A minibinder on the helical face of a Curtobacterium DUF222 protein

The surface that the binder covers belongs to a DUF222 domain-containing protein from Curtobacterium. It is built mainly from helices, with a short connecting loop, and it mixes leucine and valine with small alanine and glycine residues and several charged side chains. The binder is a helical miniprotein of 63 residues. All structures and binding outcomes described here are computational estimates, and none has been measured.

Target sequence: MTEEHAHHRPEDDAARLGLVVVGEAAALHSGDDASLDASEQNIRETVDDLVDEPLTDRQEEVVERLAAAGGTLTAGLSGALAATTDRSVDDVLGGAARSVVWQQRLSQEREDAGRQQPEHQDDDGRGEG

Starting binder sequence: SEYAVRELISLLEELIEKTKYDEVVRSQLEDVKDYFEEGGTVPERLPMIMIAFAKMMLAAANQ

Here is the predicted structure of the unmutated complex.
């Protein structure tokens, strides 16, 4: 078997970043400084791992800015969804993490859209809300 | 390359429009978009990764 992790598909790497970003949203909701610090370090480490070469300071800032936008957006959406559906934020973010995995699977060409994927129905072809 | 960057900019514009009442998110996305519009570059693999990530954000924002 070849060293596939060194040549991960962009969708796989985006899913990794997406999962870390869901973690950032959870840390934002916690209000715990240690959790936020750990999450931001995890984002930095993930971004650094996405490429084989060092980023300049400006390049790193740009990629981290996109990830931060994702984290802030996810925190806002998950908070609003938790409030309107009377669910905990943790439950909502668990759904978001599964949605990231589902998006990755769709891009992997399991294109039998429809009834072959009977997981939680989070992404059964209607999207999620 | 340049096609990937143009696709990324287009996705960022769409995201900015969907999040325009959230000034923190909008400002961060505009900073990213401005970097690329001004000719900024990143290592070859990153534009495609950022495109895929932006698509996930857009899917979330469209709900």
């Amino acid at each position: 078997m070849t060293e596939e992790h060194a040549h991960h598909r962009p969708e796989d790497d985006a899913a990794r970043l997406g999962l870390v970003v869901v973690g950032e949203a959870a840390a934002l909701h916690s209000g715990d400084d240690a959790s936020l610090d750990a999450s931001e370090q995890n984002i930095r480490e993930t971004v650094d791992d996405l490429v084989d070469e060092p980023l300049t300071d400006r390049q790193e800032e740009v990629v981290e800015r996109l990830a931060a936008a994702g984290g802030t957006l996810t925190a806002g959406l998950s908070g609003a969804l938790a409030a309107t559906t009377d669910r905990s934020v943790d439950d909502v973010l668990g759904g978001a993490a599964r949605s990231v995995v589902w998006q990755q699977r769709l891009s992997q060409e399991r294109e039998d859209a429809g009834r072959q994927q009977p997981e939680h129905q989070d992404d059964d072809g209607r999207g999620e809300g | 390359s340049e096609y990937a960057v143009r696709e990324l900019i287009s996705l960022l514009e769409e995201l900015i429009e969907k999040t325009k009442y959230d000034e923190v998110v909008r400002s961060q996305l505009e900073d990213v978009k401005d970097y690329f519009e001004e000719g900024g570059t990143v290592p070859e693999r990153l534009p495609m990764i950022m495109i895929a990530f932006a698509k996930m954000m857009l899917a979330a924002a469209n709900q």

At the start, the binder's second helix runs along the target helix that extends from R58 to L73. A binder loop passes the target's E53, L55 and Q59. The binder's third helix lies across that same target helix and the stretch from P10 to V21. Every substitution is made in the binder, and each design is built from and compared with the incumbent, the best design up to that point.

Design 1. If L29M is introduced into the binder, binding is predicted to weaken. Position 29, in the second helix, touches target A69 as either leucine or methionine. Elsewhere, however, binder V24 loses target T72 and binder M57 loses A69. The branched leucine may hold this region in place better than a longer, more flexible chain does. The starting design remains the incumbent.

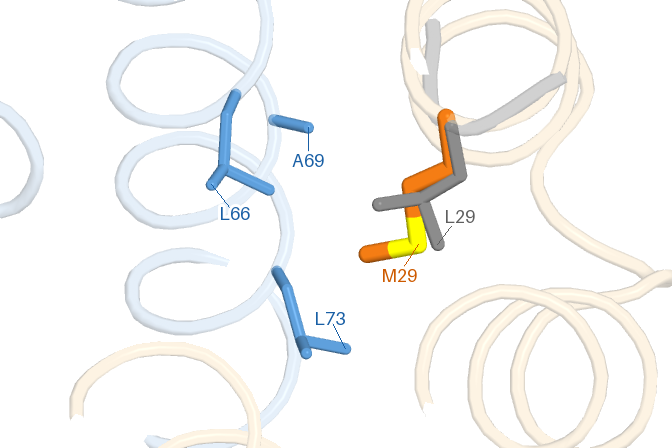
L29M beside target L66, A69 and L73, with the old side chain in gray, the new one in orange and the target's residues in blue. In every panel, a dashed line is a polar contact in that particular model; only those that persist from model to model count as bonds in the text.

Design 2. F53L is predicted to impair binding. From the third helix, binder F53 bridges two target helices, meeting L17, G18 and V21 on one and L66, A67 and G70 on the other. Leucine keeps only L17 and L66, and new contacts from binder D31 to target R65 and from binder M57 to target L66 do not make up the difference. Glycine and alanine leave room on a helix surface, which a broad, flat ring seems to fill better than leucine. F53 is retained.

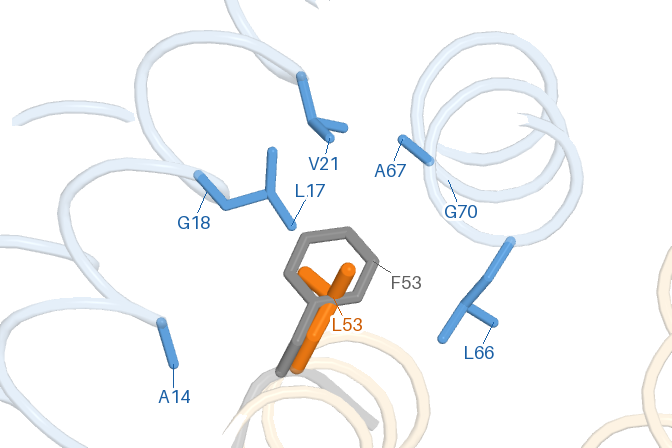
F53L among target L17, G18, V21, L66, A67 and G70.

Design 3. Given V24E, Q28Y and A52E together, predicted binding rises. In the second helix, E24 touches target T72 as valine did. Y28 lies against target R65, A68 and A69, offering a wider surface than glutamine but giving up its hydrogen bond to the A69 backbone. In the third helix, A52 only grazed the target, whereas E52 reaches P10 and E11, although this brings like charges together at E11. Added surface contact may outweigh these costs, but no single substitution can take the credit. All three are carried forward in the new incumbent.

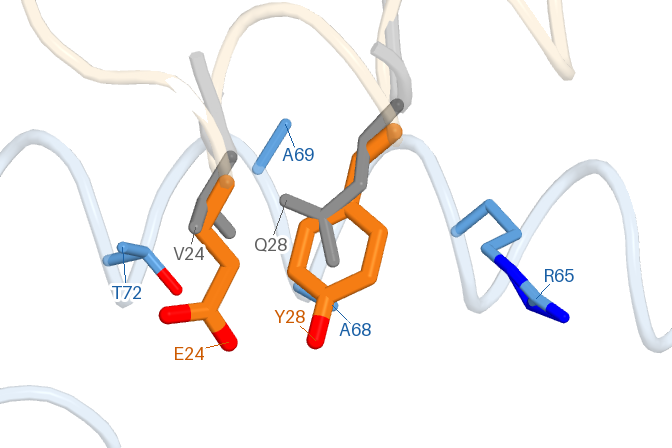
Q28Y and V24E with target R65, A68, A69 and T72.

Design 4. With E24V, Y28Q and F53L, the computed affinity falls. The first two substitutions restore the starting residues: V24 now has no stable partner, and Q28 meets target R65 and A69 but misses A68. L53 again contacts only target L17 and L66. Because F53L is unfavorable alone, it could account for the decline, so this design says little about the separate value of E24 or Y28. The incumbent stands.

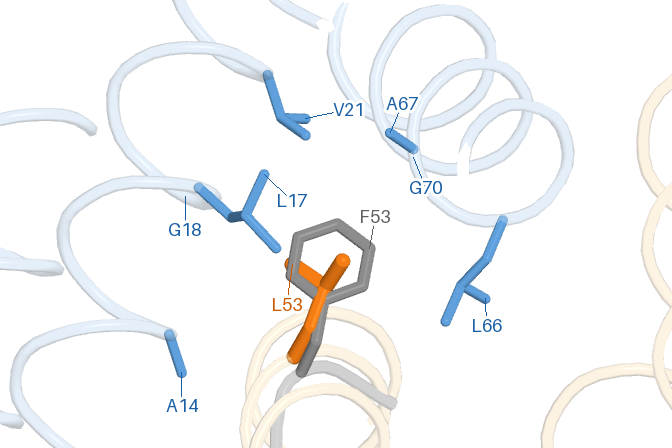
F53L shown with target A14, L17, G18, V21, L66, A67 and G70.

Design 5. What I49V does to modelled binding is leave it about as it is. In the incumbent, this third-helix isoleucine rests against target P10, D13, A14 and L50. Valine, shorter by one carbon, gives up A14 and keeps the rest. A branched nonpolar side chain of either length appears adequate here. With no clear gain, I49 stays.

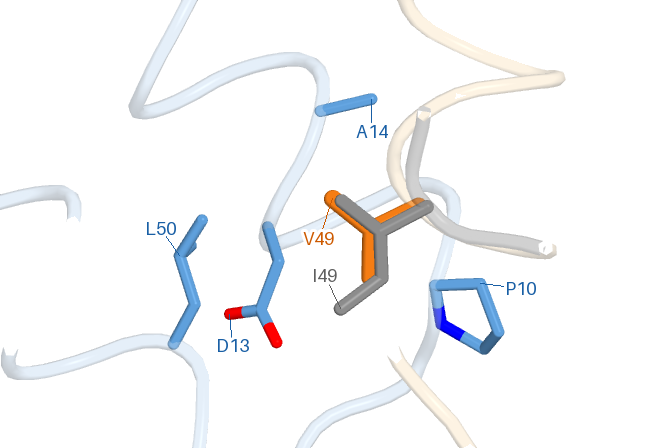
I49V next to target P10, D13, A14 and L50.

Design 6. If Y28L is introduced, binding is expected to stay about the same. Leucine covers target R65, A68 and A69 just as tyrosine does, and the only contact lost is between binder P43 and target V51. The site seems to need neither an aromatic ring nor a hydroxyl, provided that something nonpolar covers the alanines and the hydrocarbon stem of the arginine. The incumbent keeps Y28.

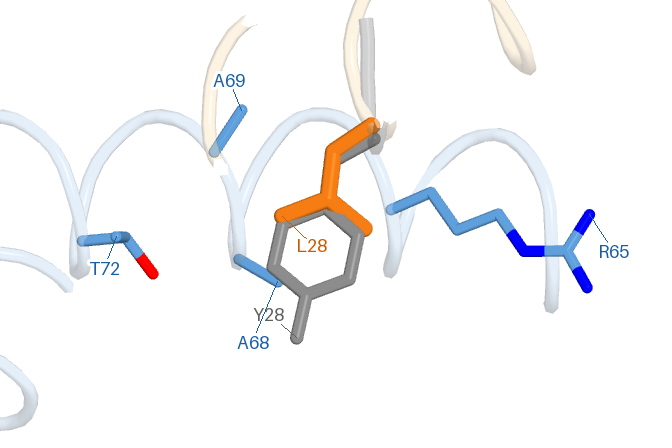
Y28L alongside target R65, A68, A69 and T72.

Design 7. L46M is predicted to improve binding. Near the start of the third helix, binder L46 sits against a nonpolar cluster formed by target L50, V51 and L55. Methionine preserves these contacts and extends to target V63. Its longer, unbranched chain can plausibly reach a part of the cluster that leucine cannot. The same exchange is unfavorable at position 29, where it finds no new partner. This design becomes the incumbent, adding M46 to E24, Y28 and E52.

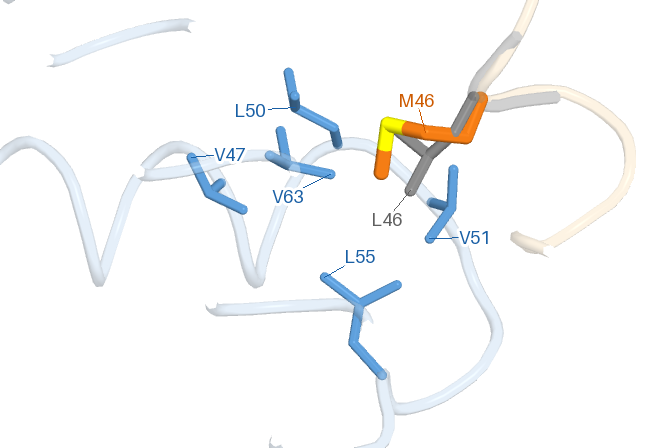
L46M with target V47, L50, V51, L55 and V63.

Design 8. Given E38K, P43Y and A60E, predicted binding drops sharply, and the model no longer places the binder reliably. In the incumbent, binder E38 has no consistent target partner and A60 only brushes target L77, while the loop residue P43 nestles against target V51, E53 and L55. Exchanging a compact, rigid proline for tyrosine could distort the loop or crowd that site. The charge changes at the other positions may also contribute, and the effects cannot be separated. None is adopted.

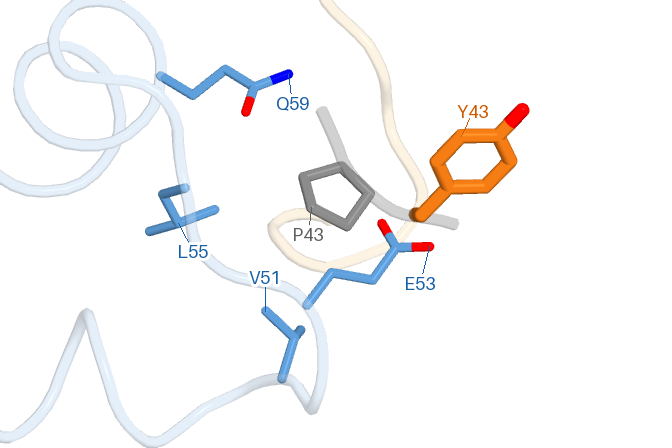
P43Y laid onto the incumbent's pose, with target V51, E53, L55 and Q59.

Design 9. With D31E, F53M and M56L, the computed affinity falls steeply. E31 preserves the salt bridge to target R65 and adds contact with its side chain. In the third helix, M53 reaches target L17, V21 and L66 but leaves G18, A67 and G70. Binder M56 had met target A14, A15 and V100, whereas L56 merely skims A14 and G18. Binder M46 also loses target L50. Thinner coverage by the third helix is the likely cause, though the blame cannot be divided among the substitutions. The incumbent is unchanged.

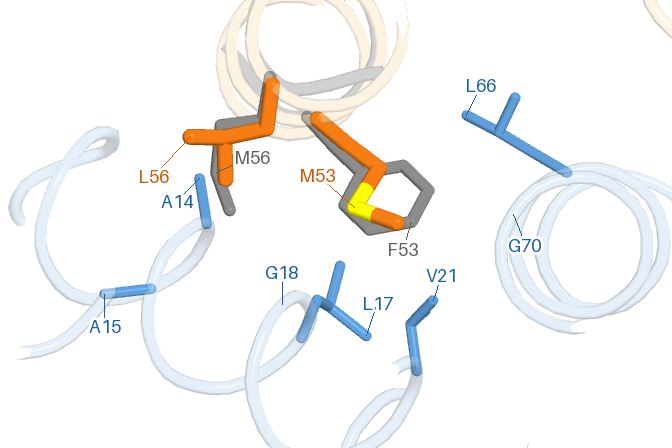
F53M and M56L with target A14, A15, L17, G18, V21, L66 and G70.

Design 10. What V25A, M46L and F53L together do to predicted binding is weaken it greatly. In the second helix, A25 keeps target T72 but no longer reaches L73. L46 holds target V51 and L55 while losing L50 and V63, and L53 lacks the ring's contacts with target G18, A67 and G70. Binder I49 and E52 pick up target A14, with no evident rescue. The loss exceeds that seen with F53L alone in design 2, as might be expected when nonpolar contact is trimmed at several sites at once. The incumbent holds.

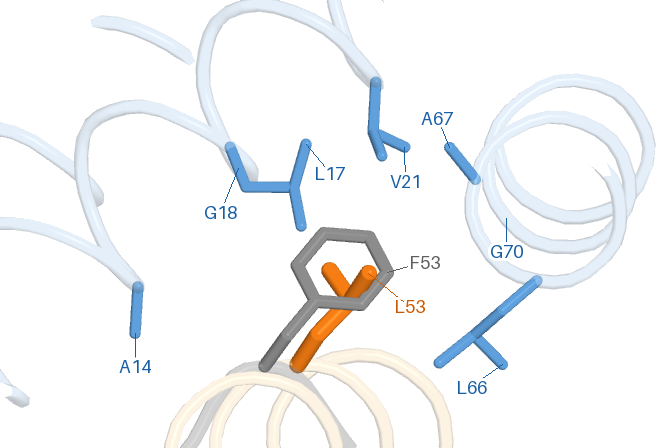
F53L in the setting of target L17, G18, V21, L66, A67 and G70.

Design 11. If L29R is introduced, binding is predicted to weaken severely, with no dependable arrangement of the complex. Binder L29 faces target A69, whose methyl group offers nothing to balance a charge. Arginine is long and charged, and probably fits poorly in this nonpolar setting. Together with the milder loss from methionine, this suggests that both compact shape and nonpolar character matter. L29 is kept.

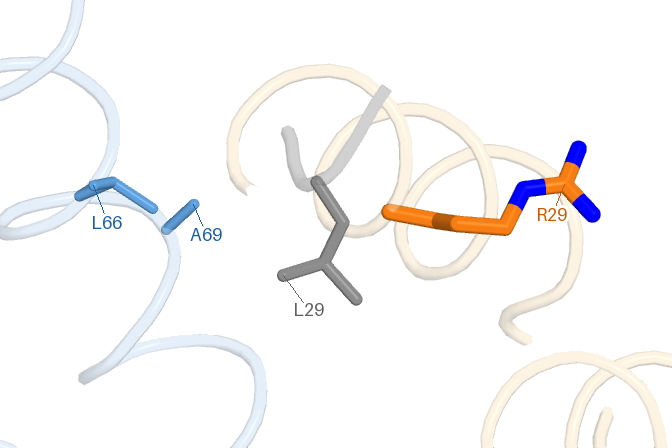
L29R near target L66 and A69.

Design 12. The combination of Y35E, T41I and F53Y is expected to impair binding by a wide margin. Binder Y35 lay against target R58 and V62; glutamate keeps V62 and forms a salt bridge with R58. I41 retains the loop's hydrogen bond to target Q59, which is made through the backbone. Y53 touches target L17, V21, L66 and G70 but loses G18 and A67, while binder M46 loses target L50 and V51 and binder Y28 loses R65. The added hydroxyl may be hard to accommodate between the target helices, although it is not tested alone. The new salt bridge does not rescue the combination, and the incumbent remains.

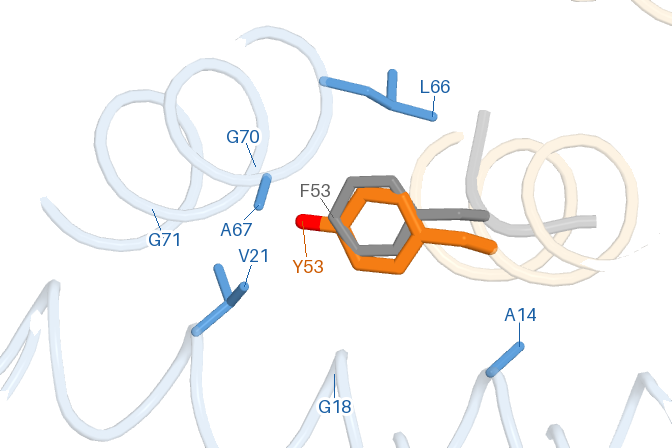
F53Y with target A14, G18, V21, L66, A67, G70 and G71.

Design 13. Given F36K, modelled binding drops a long way, and the binder's position becomes uncertain. Binder F36, late in the second helix, contacts only target V62, which binder V32 and Y35 also touch. Lysine removes a ring from this nonpolar cluster and introduces a charge, which may explain why a residue with so small a footprint matters so much. F36 stays.

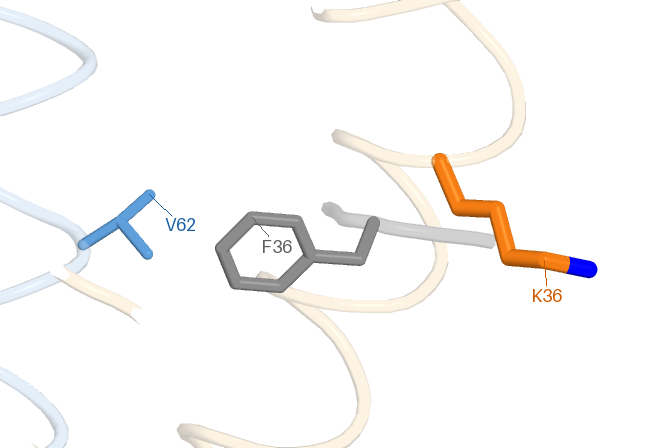
F36K laid onto the incumbent's pose beside target V62.

Design 14. With F36Y, the expected affinity falls drastically, and no trustworthy complex emerges. Tyrosine keeps the ring that meets target V62 and adds only a hydroxyl, so the known contact does not explain the size of the effect. Both this result and the lysine result would fit a site that tolerates polar groups poorly, perhaps because F36 also supports the binder's own fold. The incumbent again keeps phenylalanine.

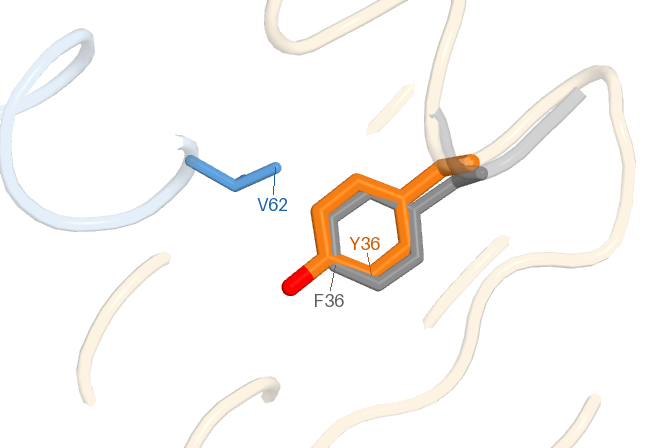
F36Y beside target V62.

Design 15. What Y35K does to computed binding is weaken it heavily, leaving the binder without a well-defined placement. The tyrosine ring spans target R58 and V62, where it can lie along the arginine while covering the valine. Lysine gives up that flat surface and would bring a positive charge close to R58. Loss of the ring is common to this design and design 12, and repulsion may add to the cost here. Y35 is retained.

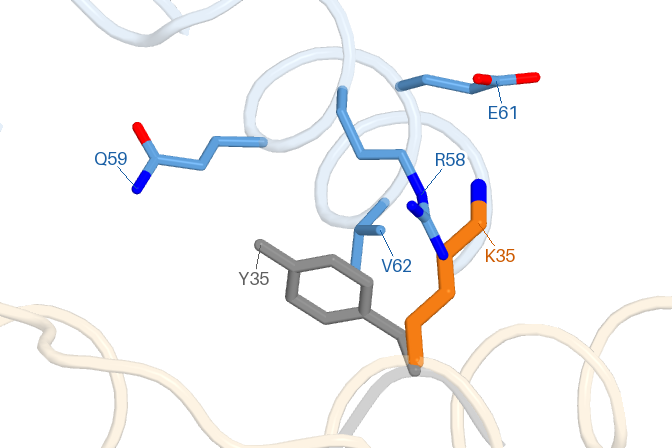
Y35K laid onto the incumbent's pose, with target R58, Q59, E61 and V62.

Design 16. If M56F is introduced, binding is predicted to weaken. Phenylalanine keeps methionine's contacts with target A14, A15 and V100 and adds Q103, so the contacts do not account for the decline. A slender, flexible chain may follow this surface better than a rigid ring, an idea also consistent with the poor contact made by branched leucine in design 9. M56 remains in the incumbent.

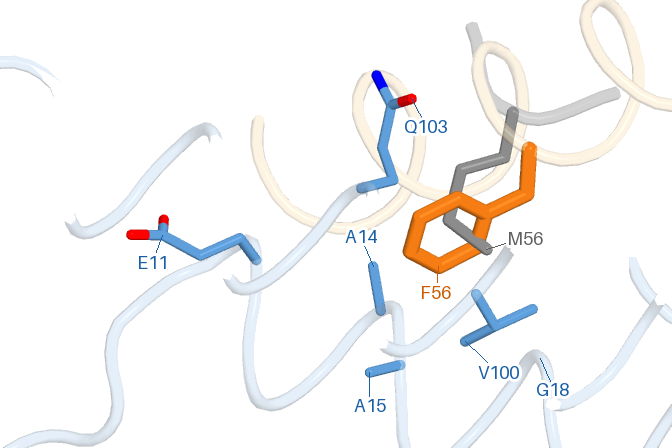
M56F with target E11, A14, A15, G18, V100 and Q103.

Design 17. Together, T41P, M48V and F53V are predicted to impair binding to a large degree. P41 still makes the backbone hydrogen bond to target Q59. In the third helix, V48 loses methionine's contact with target P10, and V53 touches only target L17 and L66. Binder M46 also comes away from target L50, V51 and L55, while binder Y35 gains a hydrogen bond to Q59 and binder R45 meets V51. The pattern suggests a third helix that sits less snugly, although no one substitution is isolated. The incumbent is kept.

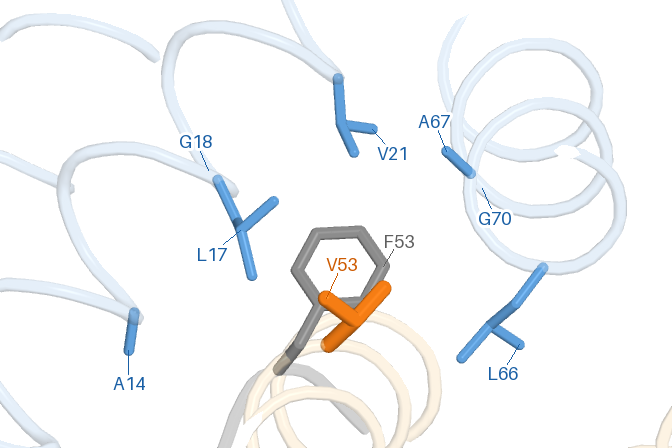
F53V among target A14, L17, G18, V21, L66, A67 and G70.

The best design overall is design 7, which differs from the start by V24E, Q28Y, L46M and A52E. It is predicted to bind better than the starting design, and its interface is modelled with confidence.

Final binder sequence: SEYAVRELISLLEELIEKTKYDEEVRSYLEDVKDYFEEGGTVPERMPMIMIEFAKMMLAAANQ

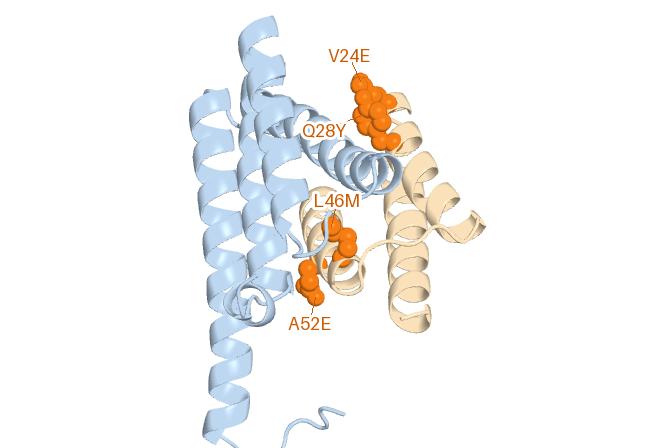
The whole final complex, with the target in pale blue, the binder in pale orange and the side chains that differ from the start as orange spheres.

The predictions favor a binder that covers this target with closely fitted nonpolar side chains. On the third helix, they favor phenylalanine at 53, spanning the target helices around G18 and G70; every design that replaces it fares worse, though only leucine is tested alone. Methionine suits position 46, where it reaches target V63, and position 56, over target A14, A15 and V100. On the second helix, the preferred residues are leucine at 29 against target A69, tyrosine at 35 across target R58 and V62, and phenylalanine at 36 against V62.

There is more latitude at binder position 28, which accepts tyrosine or leucine, and at 49, which accepts isoleucine or valine. E24 and E52 are supported only as part of a group. Binder V25, P43 and M48, and the salt bridge from D31 to target R65, are reasonable to preserve, although none is tested in isolation. The predictions argue against positive charge at 29, 35 or 36, a hydroxyl at 36, a smaller side chain at 53, methionine at 29 and phenylalanine at 56.